The starting design is a helical minibinder that rests two helices against the bacterial XisI protein.

Target: MDKMILYRQNIKRILEEYACLSTGEQEVEAQLSFDDEHGHYQLMHVGWQKQHRVYGSVIHMDLKDGKVWIQHNGTEADLAEELMAAGVAREDIVLGFRSPAVRQFTGYAAA

Starting binder: MKKKKKLKYYPPNKITEEMIIVMKLSKILDELARELLEIKKIVTDPKDKKIVKELEEIIHKMEKELDKLERKVEEKNYNKNN

Computed backbone of the complex, before any changes:
């Protein structure tokens, strides 16, 4: 079994769980965008809270070169810990929202 | 003087003072990490290696705390700002 298939399933499961838990406003949608071809996986909130526009990424993860890149985390959750709990190896997680220099010190993979 | 603005046409992402602080902290962290990586290239003395290791732990802890702060600021913008 290719670990990329397993990691892809883990990413989707996590995003689907947040999509189900995060919608509390009737006019705000949780929108999943899964691009298996390029390894891009995103959860967005899109809509309106009264007269305020709600538009933005909630979570963005990429699967590239056998590793899971956390590109954006707009939640209070520690997504790296959740990925490890789901079965992603620590050495296969990259904090993509950190610069290459800082990634040398995160305890996760640098690239 | 100011243009009349409507929600439909207004750029949606105002940068808050909290976000400015987080961005500045992120830049400081990056500069510290870059400097420490340069220092690691030249350190050979065991006493200096011990200091470098302590600095690595400090940077690691700084990253952890910045991550917590960033997550709290991001959640407020999407989930808790009424």
């Amino acid at each position: 079994m290719d670990k990329m298939i397993l990691y892809r399933q883990n990413i989707k499961r996590i995003l689907e769980e947040y999509a189900c838990l995060s919608t509390g406003e009737q006019e705000v949608e949780a929108q999943l965008s899964f691009d298996d071809e390029h390894g891009h996986y995103q959860l967005m909130h899109v809509g309106w809270q009264k007269q305020h526009r709600v538009y933005g990424s909630v979570i963005h993860m990429d699967l590239k070169d056998g590793k899971v890149w956390i590109q954006h985390n707009g939640t209070e959750a520690d997504l790296a810990e959740e990925l490890m709990a789901a079965g992603v190896a620590r050495e296969d997680i990259v904090l993509g929202f950190r610069s290459p220099a800082v990634r040398q010190f995160t305890g996760y993979a640098a690239a | 003087m100011k243009k009349k603005k409507k929600l439909k046409y207004y750029p949606p992402n105002k940068i808050t003072e909290e976000m400015i602080i987080v961005m500045k902290l992120s830049k400081i962290l990056d500069e510290l990490a870059r400097e420490l990586l340069e220092i690691k290239k030249i350190v050979t003395d065991p006493k200096d290696k011990k200091i470098v290791k302590e600095l690595e732990e400090i940077i690691h802890k700084m990253e952890k705390e910045l991550d917590k702060l960033e997550r709290k600021v991001e959640e407020k913008n999407y989930n808790k700002n009424n």

Binder Leu29, Ala33, Leu36, Leu37 and Ile59 cover a target patch formed by Ala101, Val102 and Phe105. Along the binder's second helix, Glu63 and Glu70 form salt bridges with target Arg98, while Arg71, Glu74 and Glu75 meet the target's acidic Gly74–Asp78 loop.

All structures and binding effects here are computed, not measured. Each candidate is made from and compared with the baseline, the best design so far, and its replacements are kept only if it ranks better.

## Candidate 1

What does E56A do in helix 2?

Prediction: The modelled interface improves, and E56A is kept. Alanine touches target Phe105 as glutamate did, perhaps avoiding the cost of a charge beside that ring. Binder Lys8 also gains a salt bridge to target Glu76.

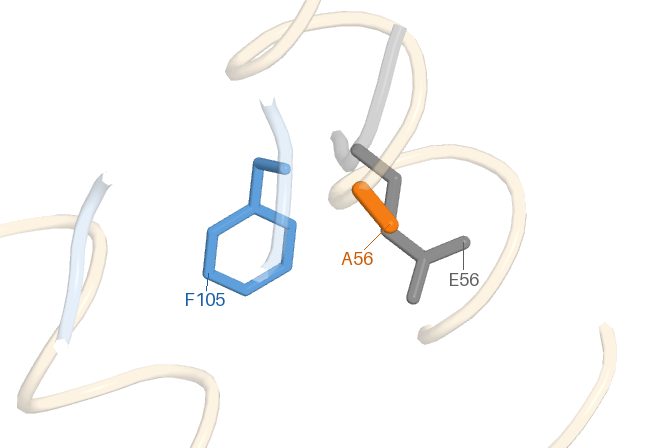
E56A beside Phe105, with the old side chain gray, the new one orange and the target blue. In every panel, a dashed line is a polar contact in that particular model; the text follows the consensus of the predictions, so the two can differ.

## Candidate 2

How does Y10I, in the N-terminal loop, fare?

Prediction: It ranks about the same. Tyrosine only grazes target Gly74, so isoleucine, with no lasting contact, apparently loses little.

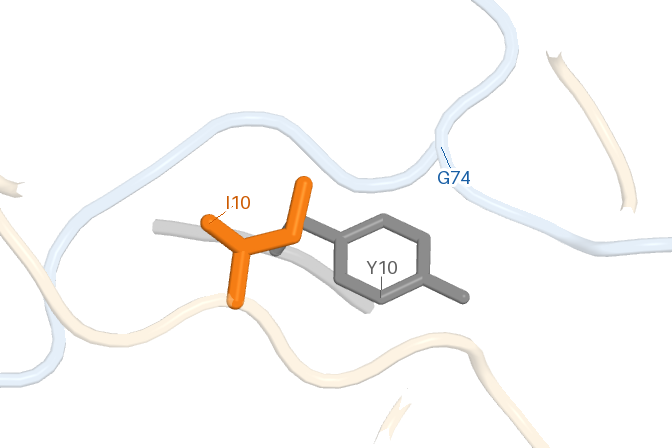
Y10I with target Gly74.

## Candidate 3

What follows from K4R in the loop and S26A in helix 1?

Prediction: The pair is computed to be neutral. Neither residue at position 4 holds the target, and alanine gives up only serine's faint touch on target Arg98.

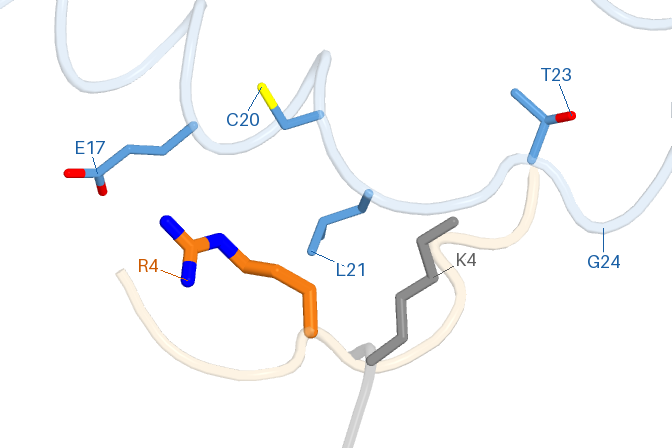
K4R with target Glu17, Cys20 and Leu21.

## Candidate 4

What about Y9M in the loop with E70D in helix 2?

Prediction: This candidate ranks worse. Methionine keeps target His45 and Val58 but trades Val54 for Tyr18 and Leu21. Aspartate, shorter than glutamate, loses the salt bridge to target Arg98. The binder shifts, and its Lys8 salt bridge and Asn82 hydrogen bond disappear. Either replacement could be responsible.

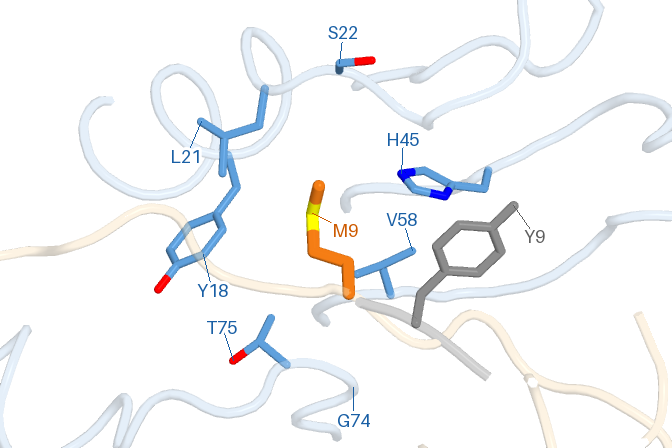
Y9M among target Tyr18, Leu21, His45 and Val58.

## Candidate 5

How do K14L in the loop and A33I in helix 1 perform?

Prediction: The modelled interface deteriorates sharply, leaving no reliable bound arrangement. Binder Lys14 has no stable contact in the baseline, whereas Ala33 nestles against target Ala101, Val102 and Phe105. Branched isoleucine may not fit there.

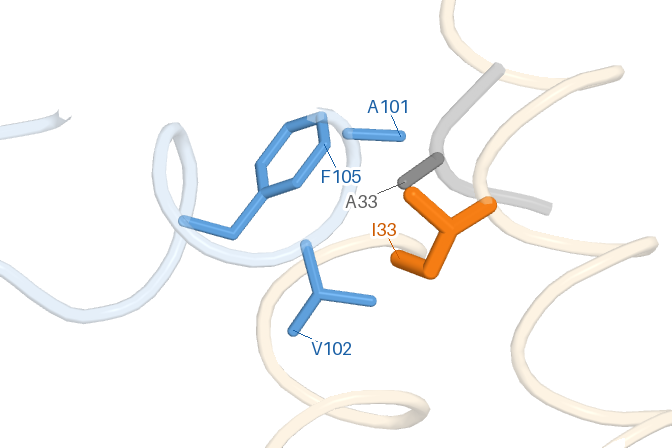
A33I with target Ala101, Val102 and Phe105.

## Candidate 6

What happens with K4L in the loop and E63A in helix 2?

Prediction: They are predicted to impair binding. Leu4 merely brushes target Leu21. Ala63 grazes target Val102 but loses glutamate's salt bridge to Arg98 and packing on Thr106. Binder Ser26 and Asp67 engage that arginine instead, apparently without compensating, and binder Lys8 and Arg71 lose bonds to target Glu76.

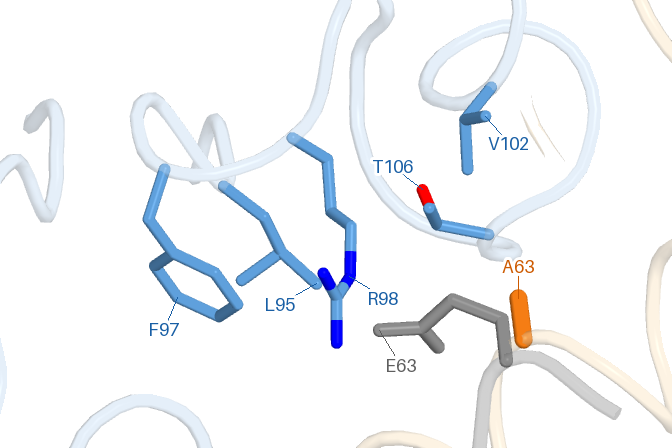
E63A with target Arg98, Val102 and Thr106.

## Candidate 7

What do R34Y and L37K do in helix 1?

Prediction: They are computed to be strongly unfavorable, and the binder cannot be placed with confidence. Both original residues touch target Ala101, with Leu37 also covering target Gln104 and Phe105. A charge on this largely nonpolar patch is a plausible cause, though tyrosine may contribute.

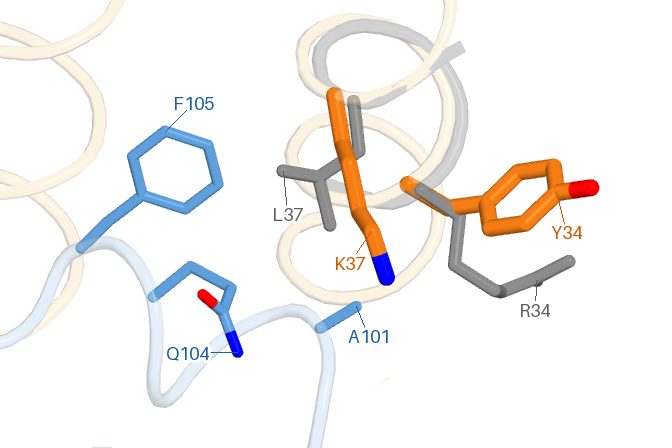
L37K and R34Y with target Ala101, Gln104 and Phe105.

## Candidate 8

How does T44K, between the helices, fare with E74A in helix 2?

Prediction: The candidate ranks better, and both replacements join the baseline. Position 44 stays off the target. Where Glu74 skims target Gly74, alanine packs against Thr75, and binder Tyr9 gains contact with target Gly74. Removing negative charge near an acidic loop may help.

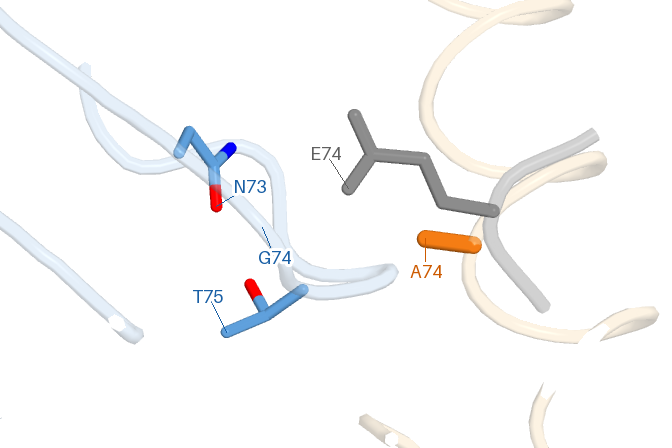
E74A with target Asn73, Gly74 and Thr75.

## Candidate 9

What is the effect of D67S in helix 2?

Prediction: Modelled binding hardly changes. Serine removes a like-charge encounter with target Asp78 and hydrogen-bonds to Arg98. The binder's loop gains backbone hydrogen bonds while its Arg71 loses one. These mostly attractive changes leave the tie unexplained.

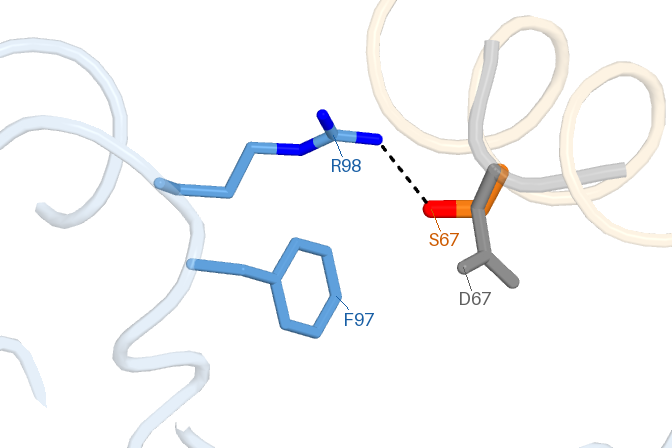
D67S with target Phe97 and Arg98.

## Candidate 10

What does E70D do alone?

Prediction: It is predicted to impair binding. The salt bridge to target Arg98 disappears again, and binder Tyr9 leaves target Gly74. Since charge is preserved, glutamate's extra reach probably matters.

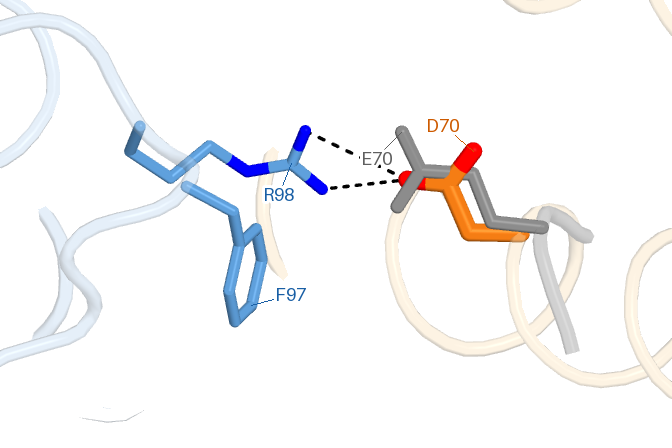
E70D with target Phe97 and Arg98.

## Candidate 11

What about D30L in helix 1 and L66F in helix 2?

Prediction: The pair ranks far worse, with no dependable model of the complex. In the baseline, Asp30 hydrogen-bonds to target Ser99 and Leu66 lies against target Arg98. A leucine side chain cannot make that bond, and phenylalanine may crowd the arginine, but their effects cannot be separated.

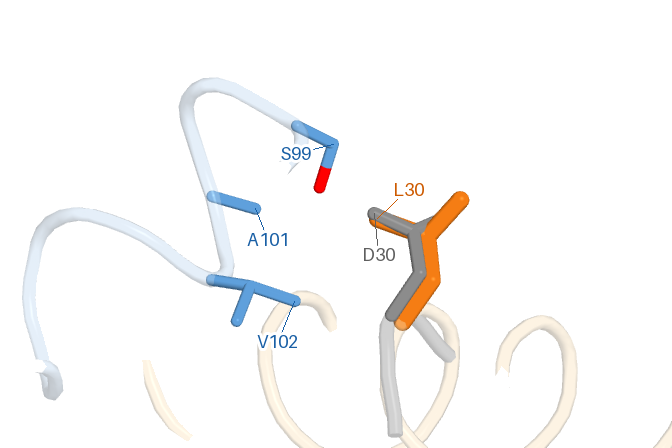
D30L with target Ser99, Ala101 and Val102.

## Candidate 12

How do H60K and A74K perform in helix 2?

Prediction: The ranking is essentially unchanged. Lys60 exchanges histidine's hydrogen bonds to the backbone of target Phe105 and Thr106 for packing. Lys74 retains target Thr75, adds Gly74 and bonds to the Asn73 backbone. Gains and losses may cancel.

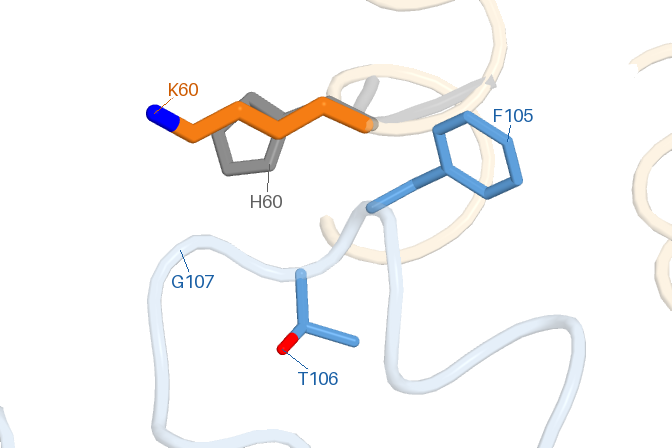
H60K with target Phe105, Thr106 and Gly107.

## Candidate 13

What follows from L29E in helix 1 and A74L in helix 2?

Prediction: The modelled interface deteriorates. Glu29 still touches target Val102, but a carboxylate against that nonpolar side chain is probably costly. Leu74 covers target Gly74 as well as Thr75, while binder Leu66 loses target Arg98. Neither replacement is tested alone.

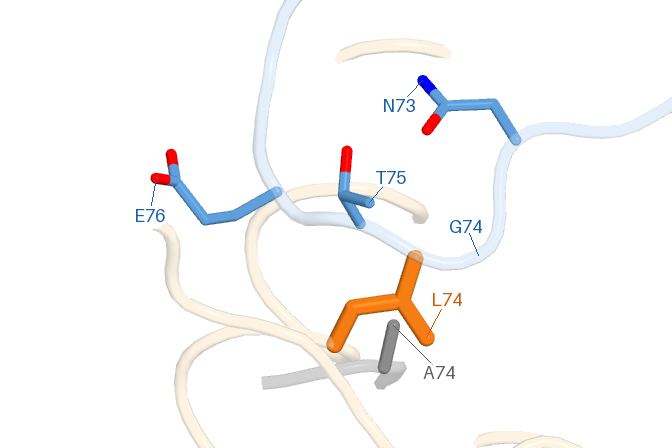
A74L with target Gly74, Thr75 and Glu76.

## Candidate 14

What happens with R34Q in helix 1 and N77W in helix 2?

Prediction: They are predicted to improve binding and are carried forward. Glutamine keeps arginine's contact with target Ala101, and tryptophan adds a light touch on Gln49. Binder Lys8 and Tyr10 gain backbone hydrogen bonds to target Glu76 and Gly74. Those bonds also appear in candidate 9 without benefit, so the cause is uncertain.

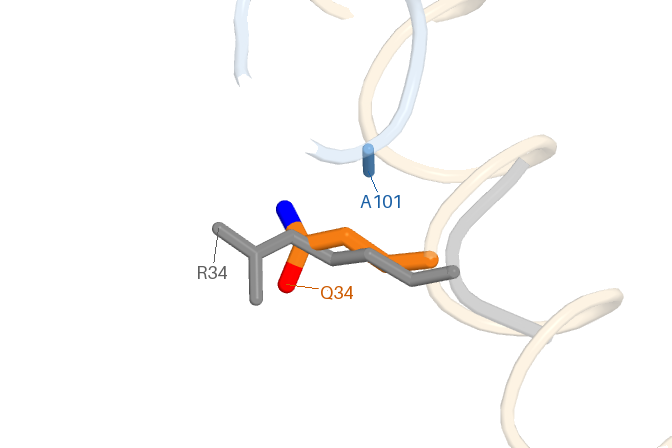
R34Q with target Ala101.

## Candidate 15

What do Y10I and K14I do in the loop?

Prediction: They are computed to be neutral. Ile10 preserves the backbone bond to target Gly74, and Ile14 gains only a glancing contact with target Arg53. Neighboring loop contacts rearrange without evident benefit.

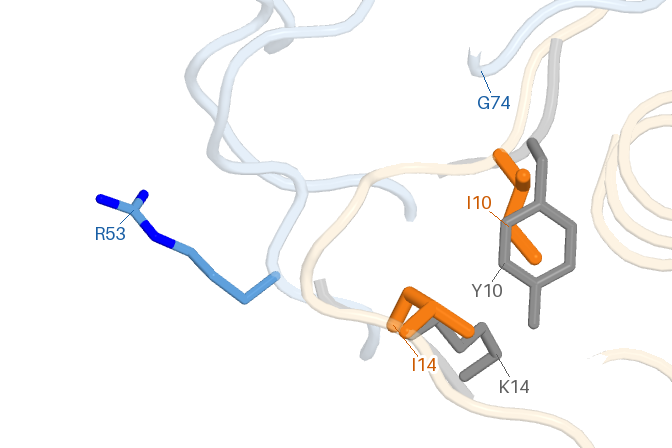
Y10I and K14I with target Arg53 and Gly74.

## Candidate 16

How does Y10I alone fare on this baseline?

Prediction: It ranks about level. Isoleucine adds packing on target Gly74 and keeps the backbone hydrogen bond, which presumably needs no particular side chain.

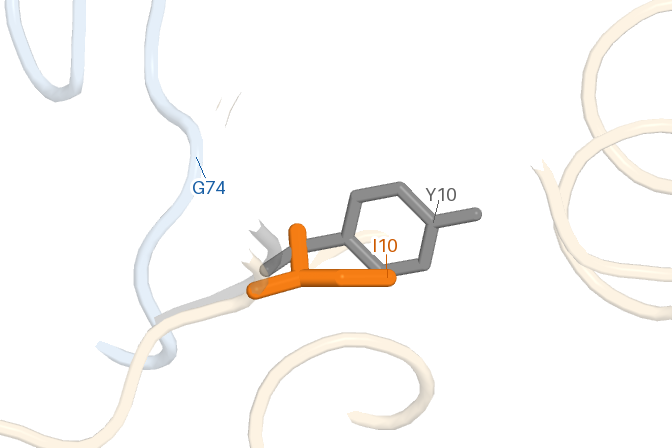
Y10I beside target Gly74.

## Candidate 17

What about I39A in helix 1 with H60K in helix 2?

Prediction: Expected binding stays much the same. Position 39 contacts the target in neither form. Lys60 again swaps hydrogen bonding for packing on target Phe105 and Thr106, suggesting that histidine's bond is dispensable.

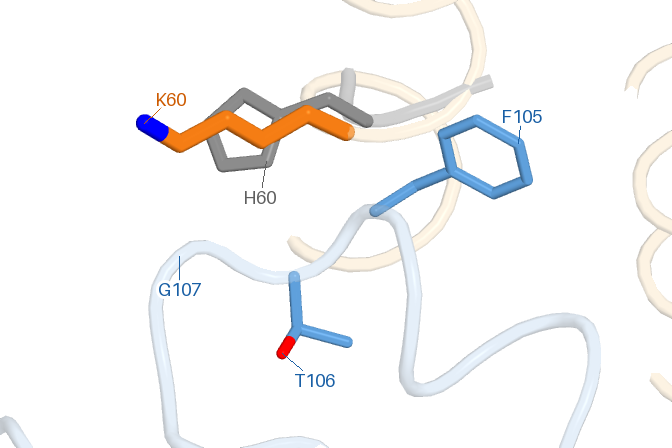
H60K beside target Phe105 and Thr106.

## Candidate 18

How do K4R in the loop and K80E in helix 2 perform?

Prediction: The modelled interface holds steady. Arg4 just reaches target Leu21, whose backbone gains a hydrogen bond with binder Leu7. Position 80 remains out of contact, and both sites seem peripheral.

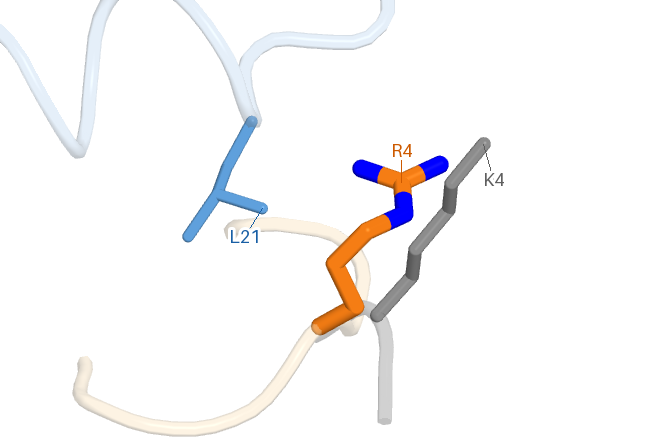
K4R with target Leu21.

## The resulting design

Candidate 14 is the overall best, carrying R34Q, T44K, E56A, E74A and N77W. It ranks far better than the start, and its interface is predicted with confidence.

Final binder: MKKKKKLKYYPPNKITEEMIIVMKLSKILDELAQELLEIKKIVKDPKDKKIVKELAEIIHKMEKELDKLERKVAEKWYNKNN

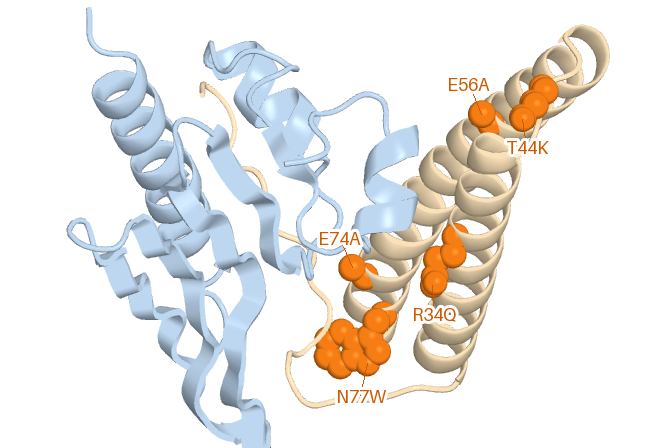
The final complex, with the target pale blue, the binder pale orange and the side chains that differ from the start as orange spheres.

## What this target wants

Over target Ala101, Val102 and Phase105, the predictions favor a closely fitted nonpolar binder face: small Ala33 and Ala56 among Leu29, Leu36, Leu37 and Ile59. Around target Arg98 and Ser99, they favor long acidic side chains at binder positions 63 and 70, with Leu66 and the hydrogen-bonding Asp30 retained. Aspartate appears too short at 70.

Near the target's acidic loop, they favor alanine or lysine at binder position 74 over glutamate. The binder's N-terminal loop meets that region partly through backbone bonds, and position 10 accepts tyrosine or isoleucine. Positions 60 and 67 also tolerate the replacements tried.

The predictions argue against bulk at binder positions 33 and 66, charge at 29 and 37, and loss of the carboxylates at 30 and 63. These warnings, like the preference at 74, come from paired replacements, so each position's share remains an inference.